# Covering a Mixed Surface: Notes on a Minibinder for an AAA Domain-Containing Protein

The target in these notes was an AAA domain-containing protein, and the site chosen on it posed a mixed chemical problem. Nonpolar side chains and prolines lay beside acidic and basic groups, with exposed backbone nearby. A binder had to cover the greasy parts, answer the charges with opposite ones, and do both from the same small scaffold.

Target sequence: MAIRISIANQKGGCGKTSTAINLSDALRRSNYKVLFLDCDPQANATKLLQMAPEANPGVTELLLNPDMKVEECMTATKLPNVSLVRGNIRLASVENRLRDPAVYPIPIGVLKNKVRKDLPFDFVIFDTPPSLSLITMNALSASDHVIVPMESGSGFSFDGLDDLLNIISTVQGSVQADLAILGVLLTKHDARRNVCQAVFQMVKDRFKGDFLETTISMSTSAQKAELQRDTVLQFDRKCSASRDYLMLAQEVLTRLQVKPVPKTKGEGIRVATESVAEEPAQVG

Starting minibinder, 63 residues: MEEARRLRGLPAPEAAYEAYMMILEYGRARARGEEPSPESREEFREALEIFREAYRAWRRERR

Folding the sequences together gives this model.
Amino acid sequence: MAIRISIANQKGGCGKTSTAINLSDALRRSNYKVLFLDCDPQANATKLLQMAPEANPGVTELLLNPDMKVEECMTATKLPNVSLVRGNIRLASVENRLRDPAVYPIPIGVLKNKVRKDLPFDFVIFDTPPSLSLITMNALSASDHVIVPMESGSGFSFDGLDDLLNIISTVQGSVQADLAILGVLLTKHDARRNVCQAVFQMVKDRFKGDFLETTISMSTSAQKAELQRDTVLQFDRKCSASRDYLMLAQEVLTRLQVKPVPKTKGEGIRVATESVAEEPAQVG
Amino acid sequence: MEEARRLRGLPAPEAAYEAYMMILEYGRARARGEEPSPESREEFREALEIFREAYRAWRRERR
Repeated sequence: MAIRISIANQKGGCGKTSTAINLSDALRRSNYKVLFLDCDPQANATKLLQMAPEANPGVTELLLNPDMKVEECMTATKLPNVSLVRGNIRLASVENRLRDPAVYPIPIGVLKNKVRKDLPFDFVIFDTPPSLSLITMNALSASDHVIVPMESGSGFSFDGLDDLLNIISTVQGSVQADLAILGVLLTKHDARRNVCQAVFQMVKDRFKGDFLETTISMSTSAQKAELQRDTVLQFDRKCSASRDYLMLAQEVLTRLQVKPVPKTKGEGIRVATESVAEEPAQVG
Repeated sequence: MEEARRLRGLPAPEAAYEAYMMILEYGRARARGEEPSPESREEFREALEIFREAYRAWRRERR
């Protein structure tokens, strides 16, 4: 059964796409199969992940064609075990196309019917636009969990967060009762700065158990990776941001109680046999 | 406020759809960078509540 996770915040520049692509890369490196849906009209994740530009059906066609199956939209990516459903600029027009209540009585529920839990993937990751749009609400309605990236430091603001939380609550009370906040993720964080320490504590106090302990450091390697259309893990495996995304993946796996997938090679290597291998709830 | 009262007088499927359209318009304004007034924020919160209520009522009727 696939675990479906939206990466969402209405504020731009908070690290949504970076979180979505790098979490996906971190998960596949632990032998998980990931389906990535690029739900942003700007399609930055598509441009990064795709092997070549193609005219395949994507999220737009999935939403607008009742007969389209998600399996028809899947393509391989540059990342092994990561499959892509493409975004494109035509997503910007989806809201106007779904206005007929006789045809679409629950327009936020369309994607939920397409992206089922029985797909042959361990995870489904939705990269949402920086807006409170039909597309974002569709991704949330199709998800089991949501991660909310927020910029740490002097760029931090609770502005717009209540709107997002109200939308999440509405989805929880209606189309997707099982939707849960996995956590708020602080990005562009520098633990040495007093302002970042203050933001960390404020967010932790406000969200309590809905707060991810892992933070994503500011990183010039992450910026350079984006320019080369690469994940930071592919571009600079040893930088702080790469370590942080690997830690994020481990925290996500722990909170969701996902068992490790055995590697297909080298599984005969005997690591230390002490029985402290897994610690439930230890990450939180 | 007067819009919220009107919506609550509609049959559940129509109320859900109209509330959704108000939510959508708020999101478009935010995407354009418009700072919402306190009035607009309250209308948005009411639309979300109406959508939830109408959706639940509609689901009960379909049972």

Every structure described here is a computer model, and each verdict on binding was likewise calculated, not measured at the bench.

On the target, the site combined helical residues, among them Glu95, Arg99, Leu134, Asp163, Ile167 and Thr170, with loops containing Pro101, Pro105, Ile106, Pro107, Ile108, Leu132 and Val175. The binder met it with two helices. From helix 2, Tyr17 and Tyr20 faced the proline-rich loop, while Tyr26, Arg28 and Arg30 faced the acidic residues. From helix 3, Phe44, Leu48, Phe51 and Tyr55 lay against the target's nonpolar surface, and Arg41 paired with Asp163. The starting design served as the first parent sequence.

## Helix 3 beside Gly173 and Val175

Trial 1 made the mutation R52Q, and computed binding stayed about level. The binder's Arg52 had rested against the target's Gly173, and Gln52 did the same. Glycine has no side chain to pair with a charge, which may be why losing the arginine's charge mattered little. The parent sequence was kept.

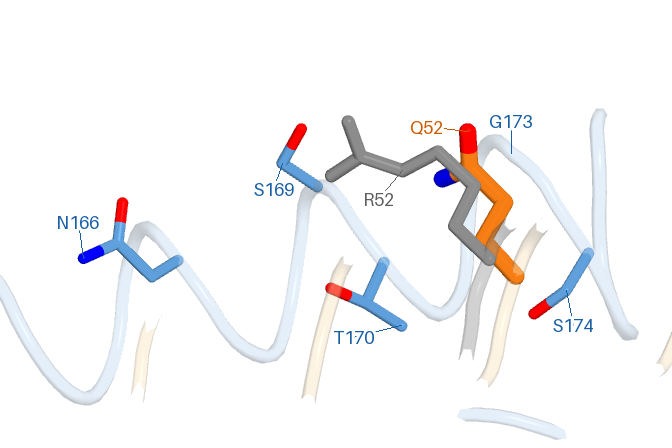
Close-up of R52Q, with the old side chain in gray, the new one in orange and target residues including Thr170 and Gly173 in blue. Throughout, dashed lines are the polar contacts of just the one model drawn; only those that persist from model to model count as bonds in the text.

Trial 2 made the mutation Y55R; computed binding went down. Tyr55 had packed against Ile106, Ser174 and Val175 of the target. The model gave no reliable placement for the variant, so its new contacts could not be read. A likely reason is that arginine put a charge where an aromatic ring had covered nonpolar side chains. The parent sequence was unchanged.

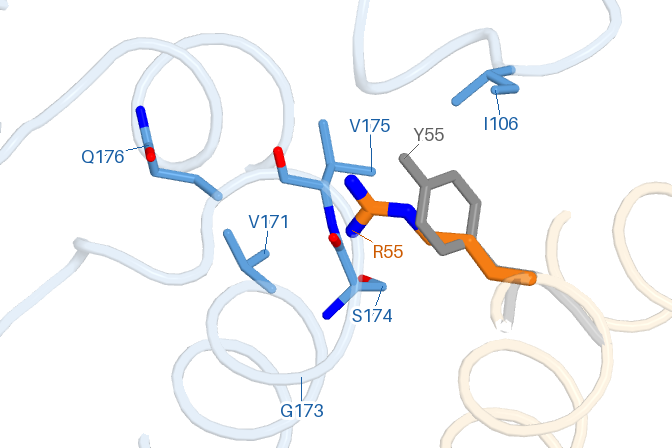
Close-up of Y55R, the variant laid onto the earlier design's pose, near the target's Ile106, Ser174 and Val175.

## The charged stretch around Glu95 and Asp163

Trial 3 combined Y26D, R45S and R52E, and computed binding went down. In the parent, Tyr26 packed on the target's Leu132 and Asp163 and hydrogen-bonded to Asp163. Arg45 only grazed Asn166, and Arg52 lay on Gly173. No trustworthy pose emerged for the triple variant. Y26D may have hurt by setting one acid near another, but the trial could not separate the three mutations. None was carried forward.

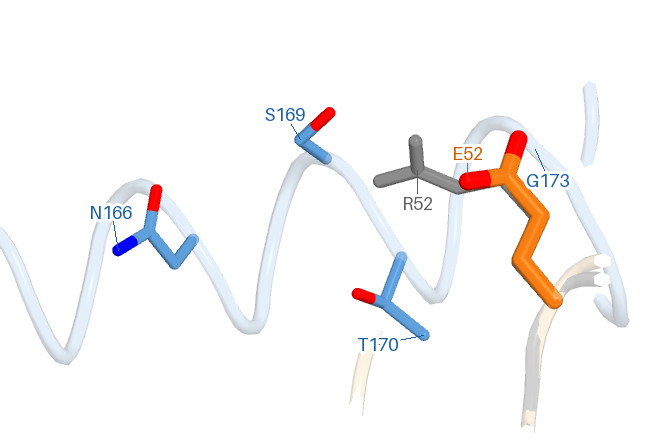
Close-up of R52E, the variant laid onto the earlier design's pose, near the target's Asn166, Thr170 and Gly173.

Trial 4 paired Y26H with R28E. Computed binding again went down. The binder's Arg28 had formed a salt bridge with the target's Glu95, although it also sat near the like-charged Arg99. Tyr26 had the same contacts with Leu132 and Asp163 as before. The variant's own interface could not be modelled with confidence. Reversing the charge at position 28 probably turned attraction to Glu95 into repulsion, though the share owed to Y26H stayed unknown. The parent sequence stood.

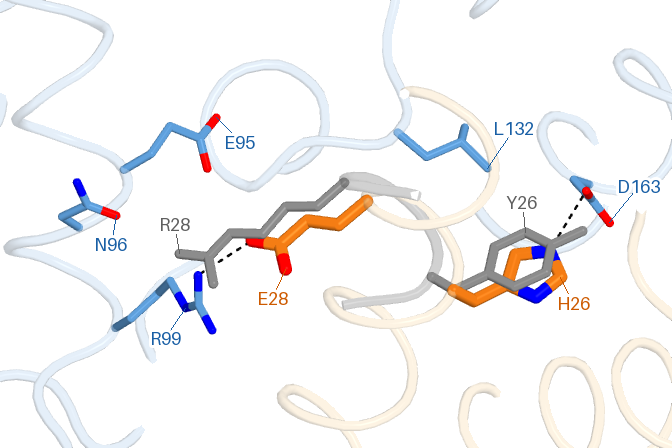
Close-up of R28E and Y26H, near the target's Glu95, Arg99, Leu132 and Asp163.

## Helix 3 against Ile167 and Thr170

Trial 5 tested L48E alone, and computed binding went down. Leu48 had packed against Asn166, Ile167 and Thr170 of the target. The model could not place the variant dependably. The probable cost was a charged side chain in a place where leucine had covered nonpolar surface, Ile167 in particular. The mutation was dropped.

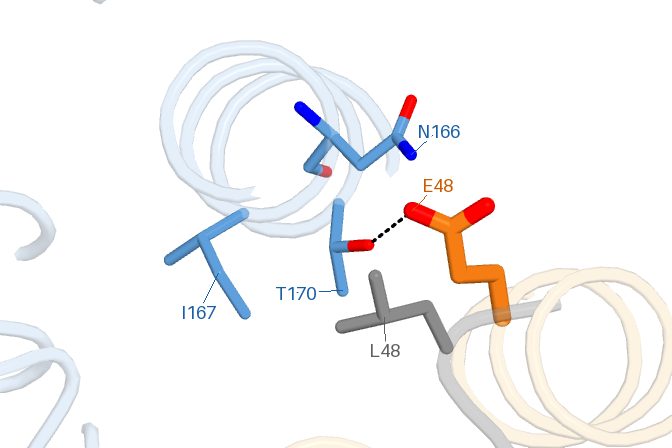
Close-up of L48E, near the target's Asn166, Ile167 and Thr170.

Trial 6 joined R30L on helix 2 to R45K on helix 3, and computed binding held about steady. Arg30 had made a salt bridge with the target's Asp163; Leu30 made only slight contact with Gln10, Leu132 and Asp163. Lys45, like Arg45, just brushed Asn166. Losing a salt bridge without a predicted penalty is instructive. Arg41 also paired with Asp163 in the parent, which may have made Arg30 less critical. Neither mutation was adopted.

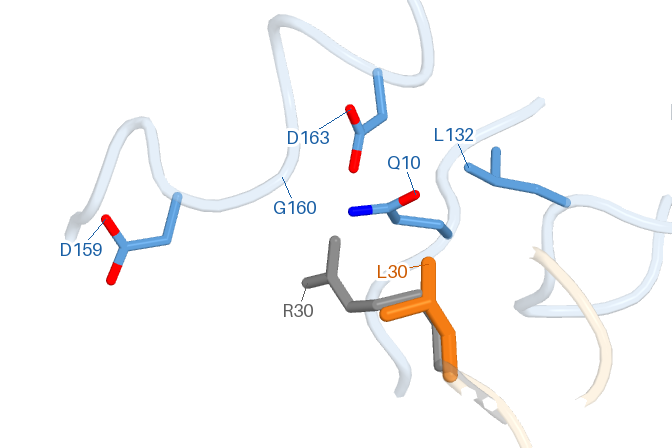
Close-up of R30L, near the target's Gln10, Leu132 and Asp163.

Trial 7 brought together I23V, L48F and F51Y; computed binding went down. Ile23 had touched Met137 only lightly, whereas Leu48 packed on Asn166, Ile167 and Thr170, and Phe51 on Ile108 and Thr170. Again, the variant had no dependable pose. All three replacements were fairly conservative, so one inference is that this closely packed surface was sensitive to side-chain size. Which mutation did the damage could not be told, and the parent sequence remained.

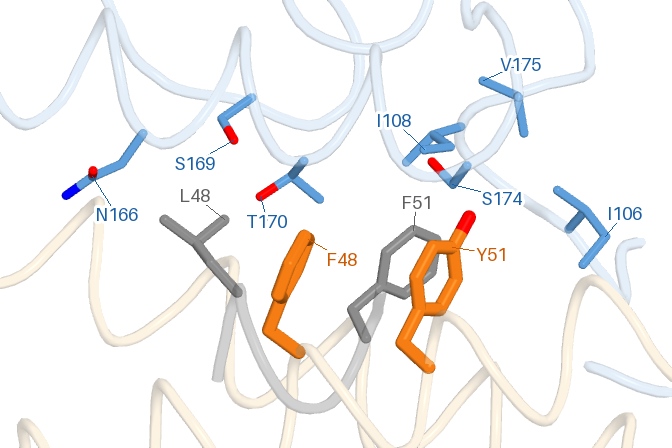
Close-up of L48F and F51Y, near the target's Ile108, Asn166, Thr170 and Val175.

## Helix 2, from its first turn to Leu132

Trial 8 made the mutation A12P, and computed binding was essentially unchanged. Neither Ala12 nor Pro12 kept a lasting contact with the target, which fits the flat result. Leu48 lost its packing on Ile167 in the new model, a shift with no evident link to position 12. The parent sequence was retained.

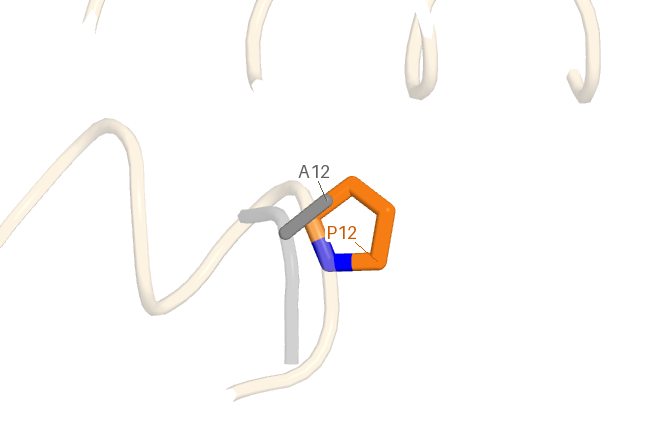
Close-up of A12P, where no target residue is close enough to be drawn.

Trial 9 made the mutation G27L, and computed binding went up by a large margin. Gly27 had merely touched the target's Leu132, while Leu27 packed on both Leu132 and Ile167. Elsewhere, Tyr17 gained packing on Pro107 and Phe51 on Val175. There were losses too: Tyr26 gave up its hydrogen bond to Asp163 and its packing there, as did Phe44 its packing on the same residue. The likeliest reason for the gain is that leucine supplied a nonpolar side chain where glycine had none. G27L was carried forward into a new parent sequence.

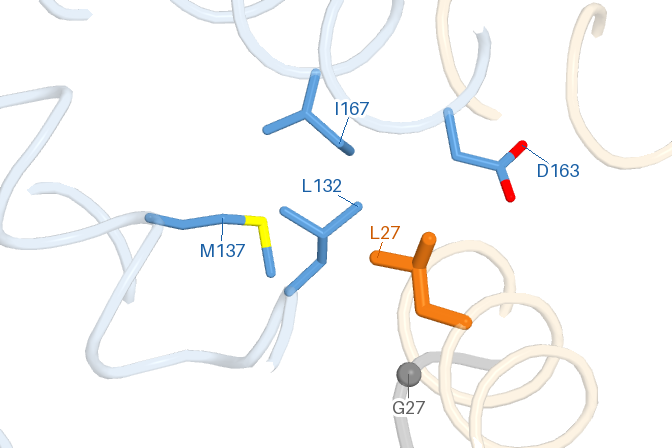
Close-up of G27L, near the target's Leu132, Met137, Asp163 and Ile167.

## The proline-rich loop and Arg99

Trial 10 combined P13L, Y17H and R45L, and computed binding went up. Pro13 had skimmed the target's Pro105, and Leu13 packed on it. His17 kept Tyr17's side-chain hydrogen bond to the backbone of Arg99 and its packing on Pro101, but lost packing on Arg99 and Pro107. Leu45 made light contact with Asn166. Tyr26 recovered its contacts with Asp163, and Arg41 its salt bridge there, while Leu27 lost its packing on Ile167. With gains and losses mixed, the contacts did not show which mutation helped. All three entered the new parent sequence.

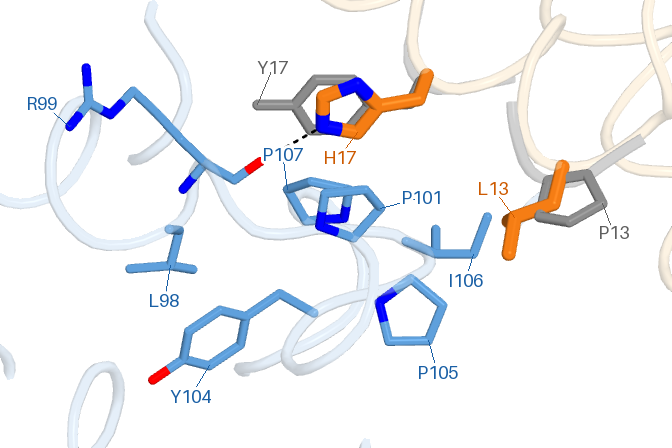
Close-up of Y17H and P13L, near the target's Arg99, Pro101, Pro105 and Pro107.

Trial 11 paired Y20T with R52E, and computed binding went up once more. Tyr20 had packed on Pro107, Ile108 and Leu134; Thr20 kept only Pro107. Arg52, which in this parent hydrogen-bonded to the target's Thr170 and packed on Thr170 and Gly173, became Glu52, which packed on Gly173 alone. Around them, Met21 gained packing on Arg99, Leu27 on Ile167 and Arg28 on Glu95. The direct contacts shrank at both mutated positions, so they did not explain the improvement. Both mutations joined the parent sequence.

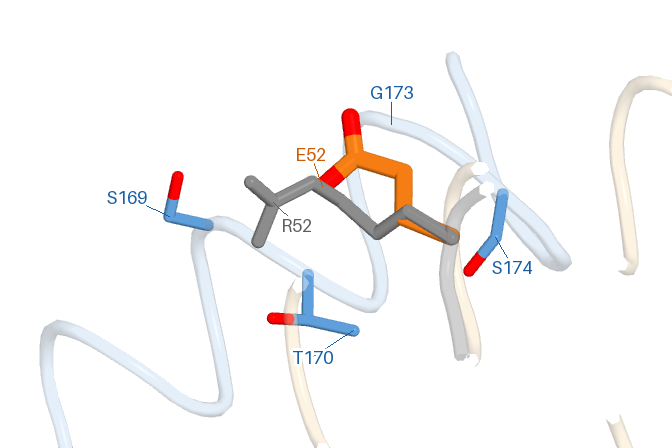
Close-up of R52E, near the target's Ser169, Thr170, Gly173 and Ser174.

Trial 12 put together H17Q, R56H and R59Y, and computed binding barely moved. His17 had hydrogen-bonded to the backbone of Arg99 and packed on Pro101, Pro105 and Pro107. Gln17 hydrogen-bonded instead to the backbone of Pro105 and kept packing on Pro101. His56 preserved Arg56's hydrogen bond to the backbone of Gly173 but not its packing, and position 59 touched nothing lasting before or after. Leu13, Thr20 and Met21 each lost a contact as well. Polar side chains at 17 and 56 could still reach the backbone, which may be why the result held. The parent sequence was not replaced.

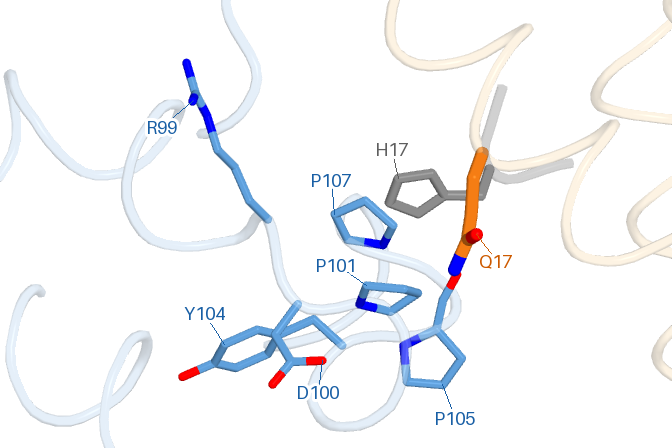
Close-up of H17Q, near the target's Arg99, Pro101, Pro105 and Pro107.

## Phe44 and Phe51, with the ends of both helices

Trial 13 combined F44L and F51S, and computed binding went down sharply. Phe44 had packed on Asp163 and Ile167, and Phe51 on Ile108, Thr170, Ser174 and Val175. The model found no convincing pose for the double variant. Probably the loss of aromatic bulk left nonpolar target surface poorly covered, though the two mutations could not be weighed separately. Neither was kept.

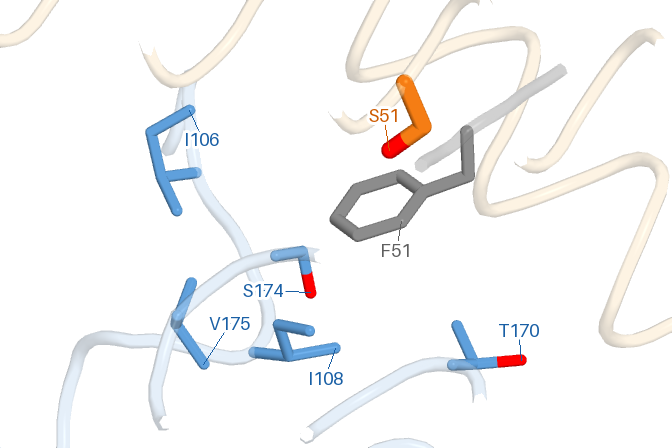
Close-up of F51S, near the target's Ile106, Ile108, Thr170 and Val175.

Trial 14 paired L13A with E52M, leaving computed binding about where it was. Leu13 had packed on Pro105 and Ile106, while Ala13 scarcely reached Pro105. Met52 packed on Thr170 as well as Gly173, where Glu52 had met only the glycine. Tyr26 lost its contacts with Asp163 and Arg28 its packing on Glu95, while His17 gained packing on Arg99 and Leu24 on Ser133. A loss of nonpolar contact at 13 may have been offset by a gain at 52. The parent sequence stayed in place.

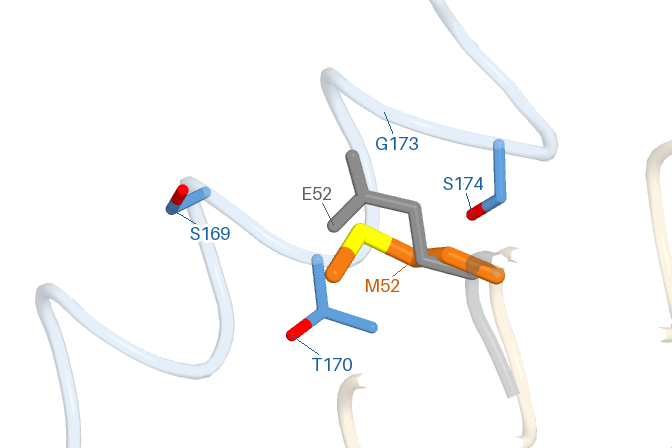
Close-up of E52M, near the target's Ser169, Thr170, Gly173 and Ser174.

## The whole interface

The best design overall was the parent sequence from trial 11, carrying P13L, Y17H, Y20T, G27L, R45L and R52E. Its computed binding was far above that of the starting design.

Final sequence: MEEARRLRGLPALEAAHEATMMILEYLRARARGEEPSPESREEFLEALEIFEEAYRAWRRERR

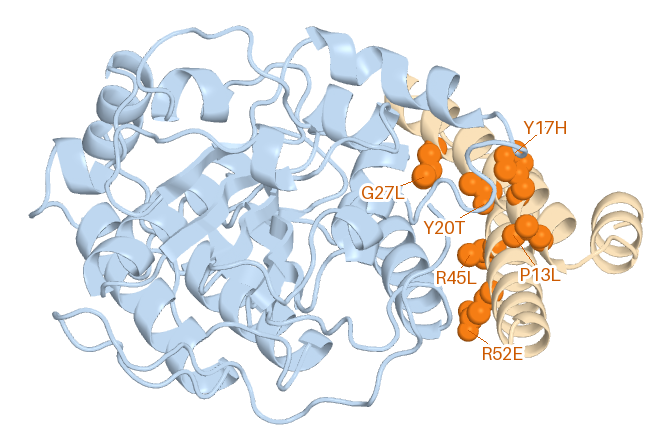
The whole final complex, with the target in pale blue, the binder in pale orange and the side chains that differ from the start as orange spheres.

The predictions favored a binder that covers this target's nonpolar surface first. Position 27 gave the clearest lesson: leucine, packed near Leu132 and Ile167, was strongly preferred to glycine. Leucine at 48 and tyrosine at 55 were each favored over a charged replacement. Phenylalanine at 44 and 51 also appeared worth keeping, although their replacements were never tested singly.

Around the acidic residues, the predictions favored keeping Tyr26 and the basic Arg28, again with the doubt that comes from combined mutations. Arg41 paired with Asp163 in the final model but was never varied, and Arg30 seemed replaceable. Near the proline-rich loop, a polar side chain at 17 able to hydrogen-bond to the target's backbone was sufficient, whether histidine or glutamine. Positions 13 and 52 tolerated several side chains, and the benefit seen when 13, 17, 20, 45 and 52 changed could not be assigned to any one of them.

What the predictions advised against was a charge at 48 or 55, an acid at 26 or 28, and trimming the phenylalanines on helix 3.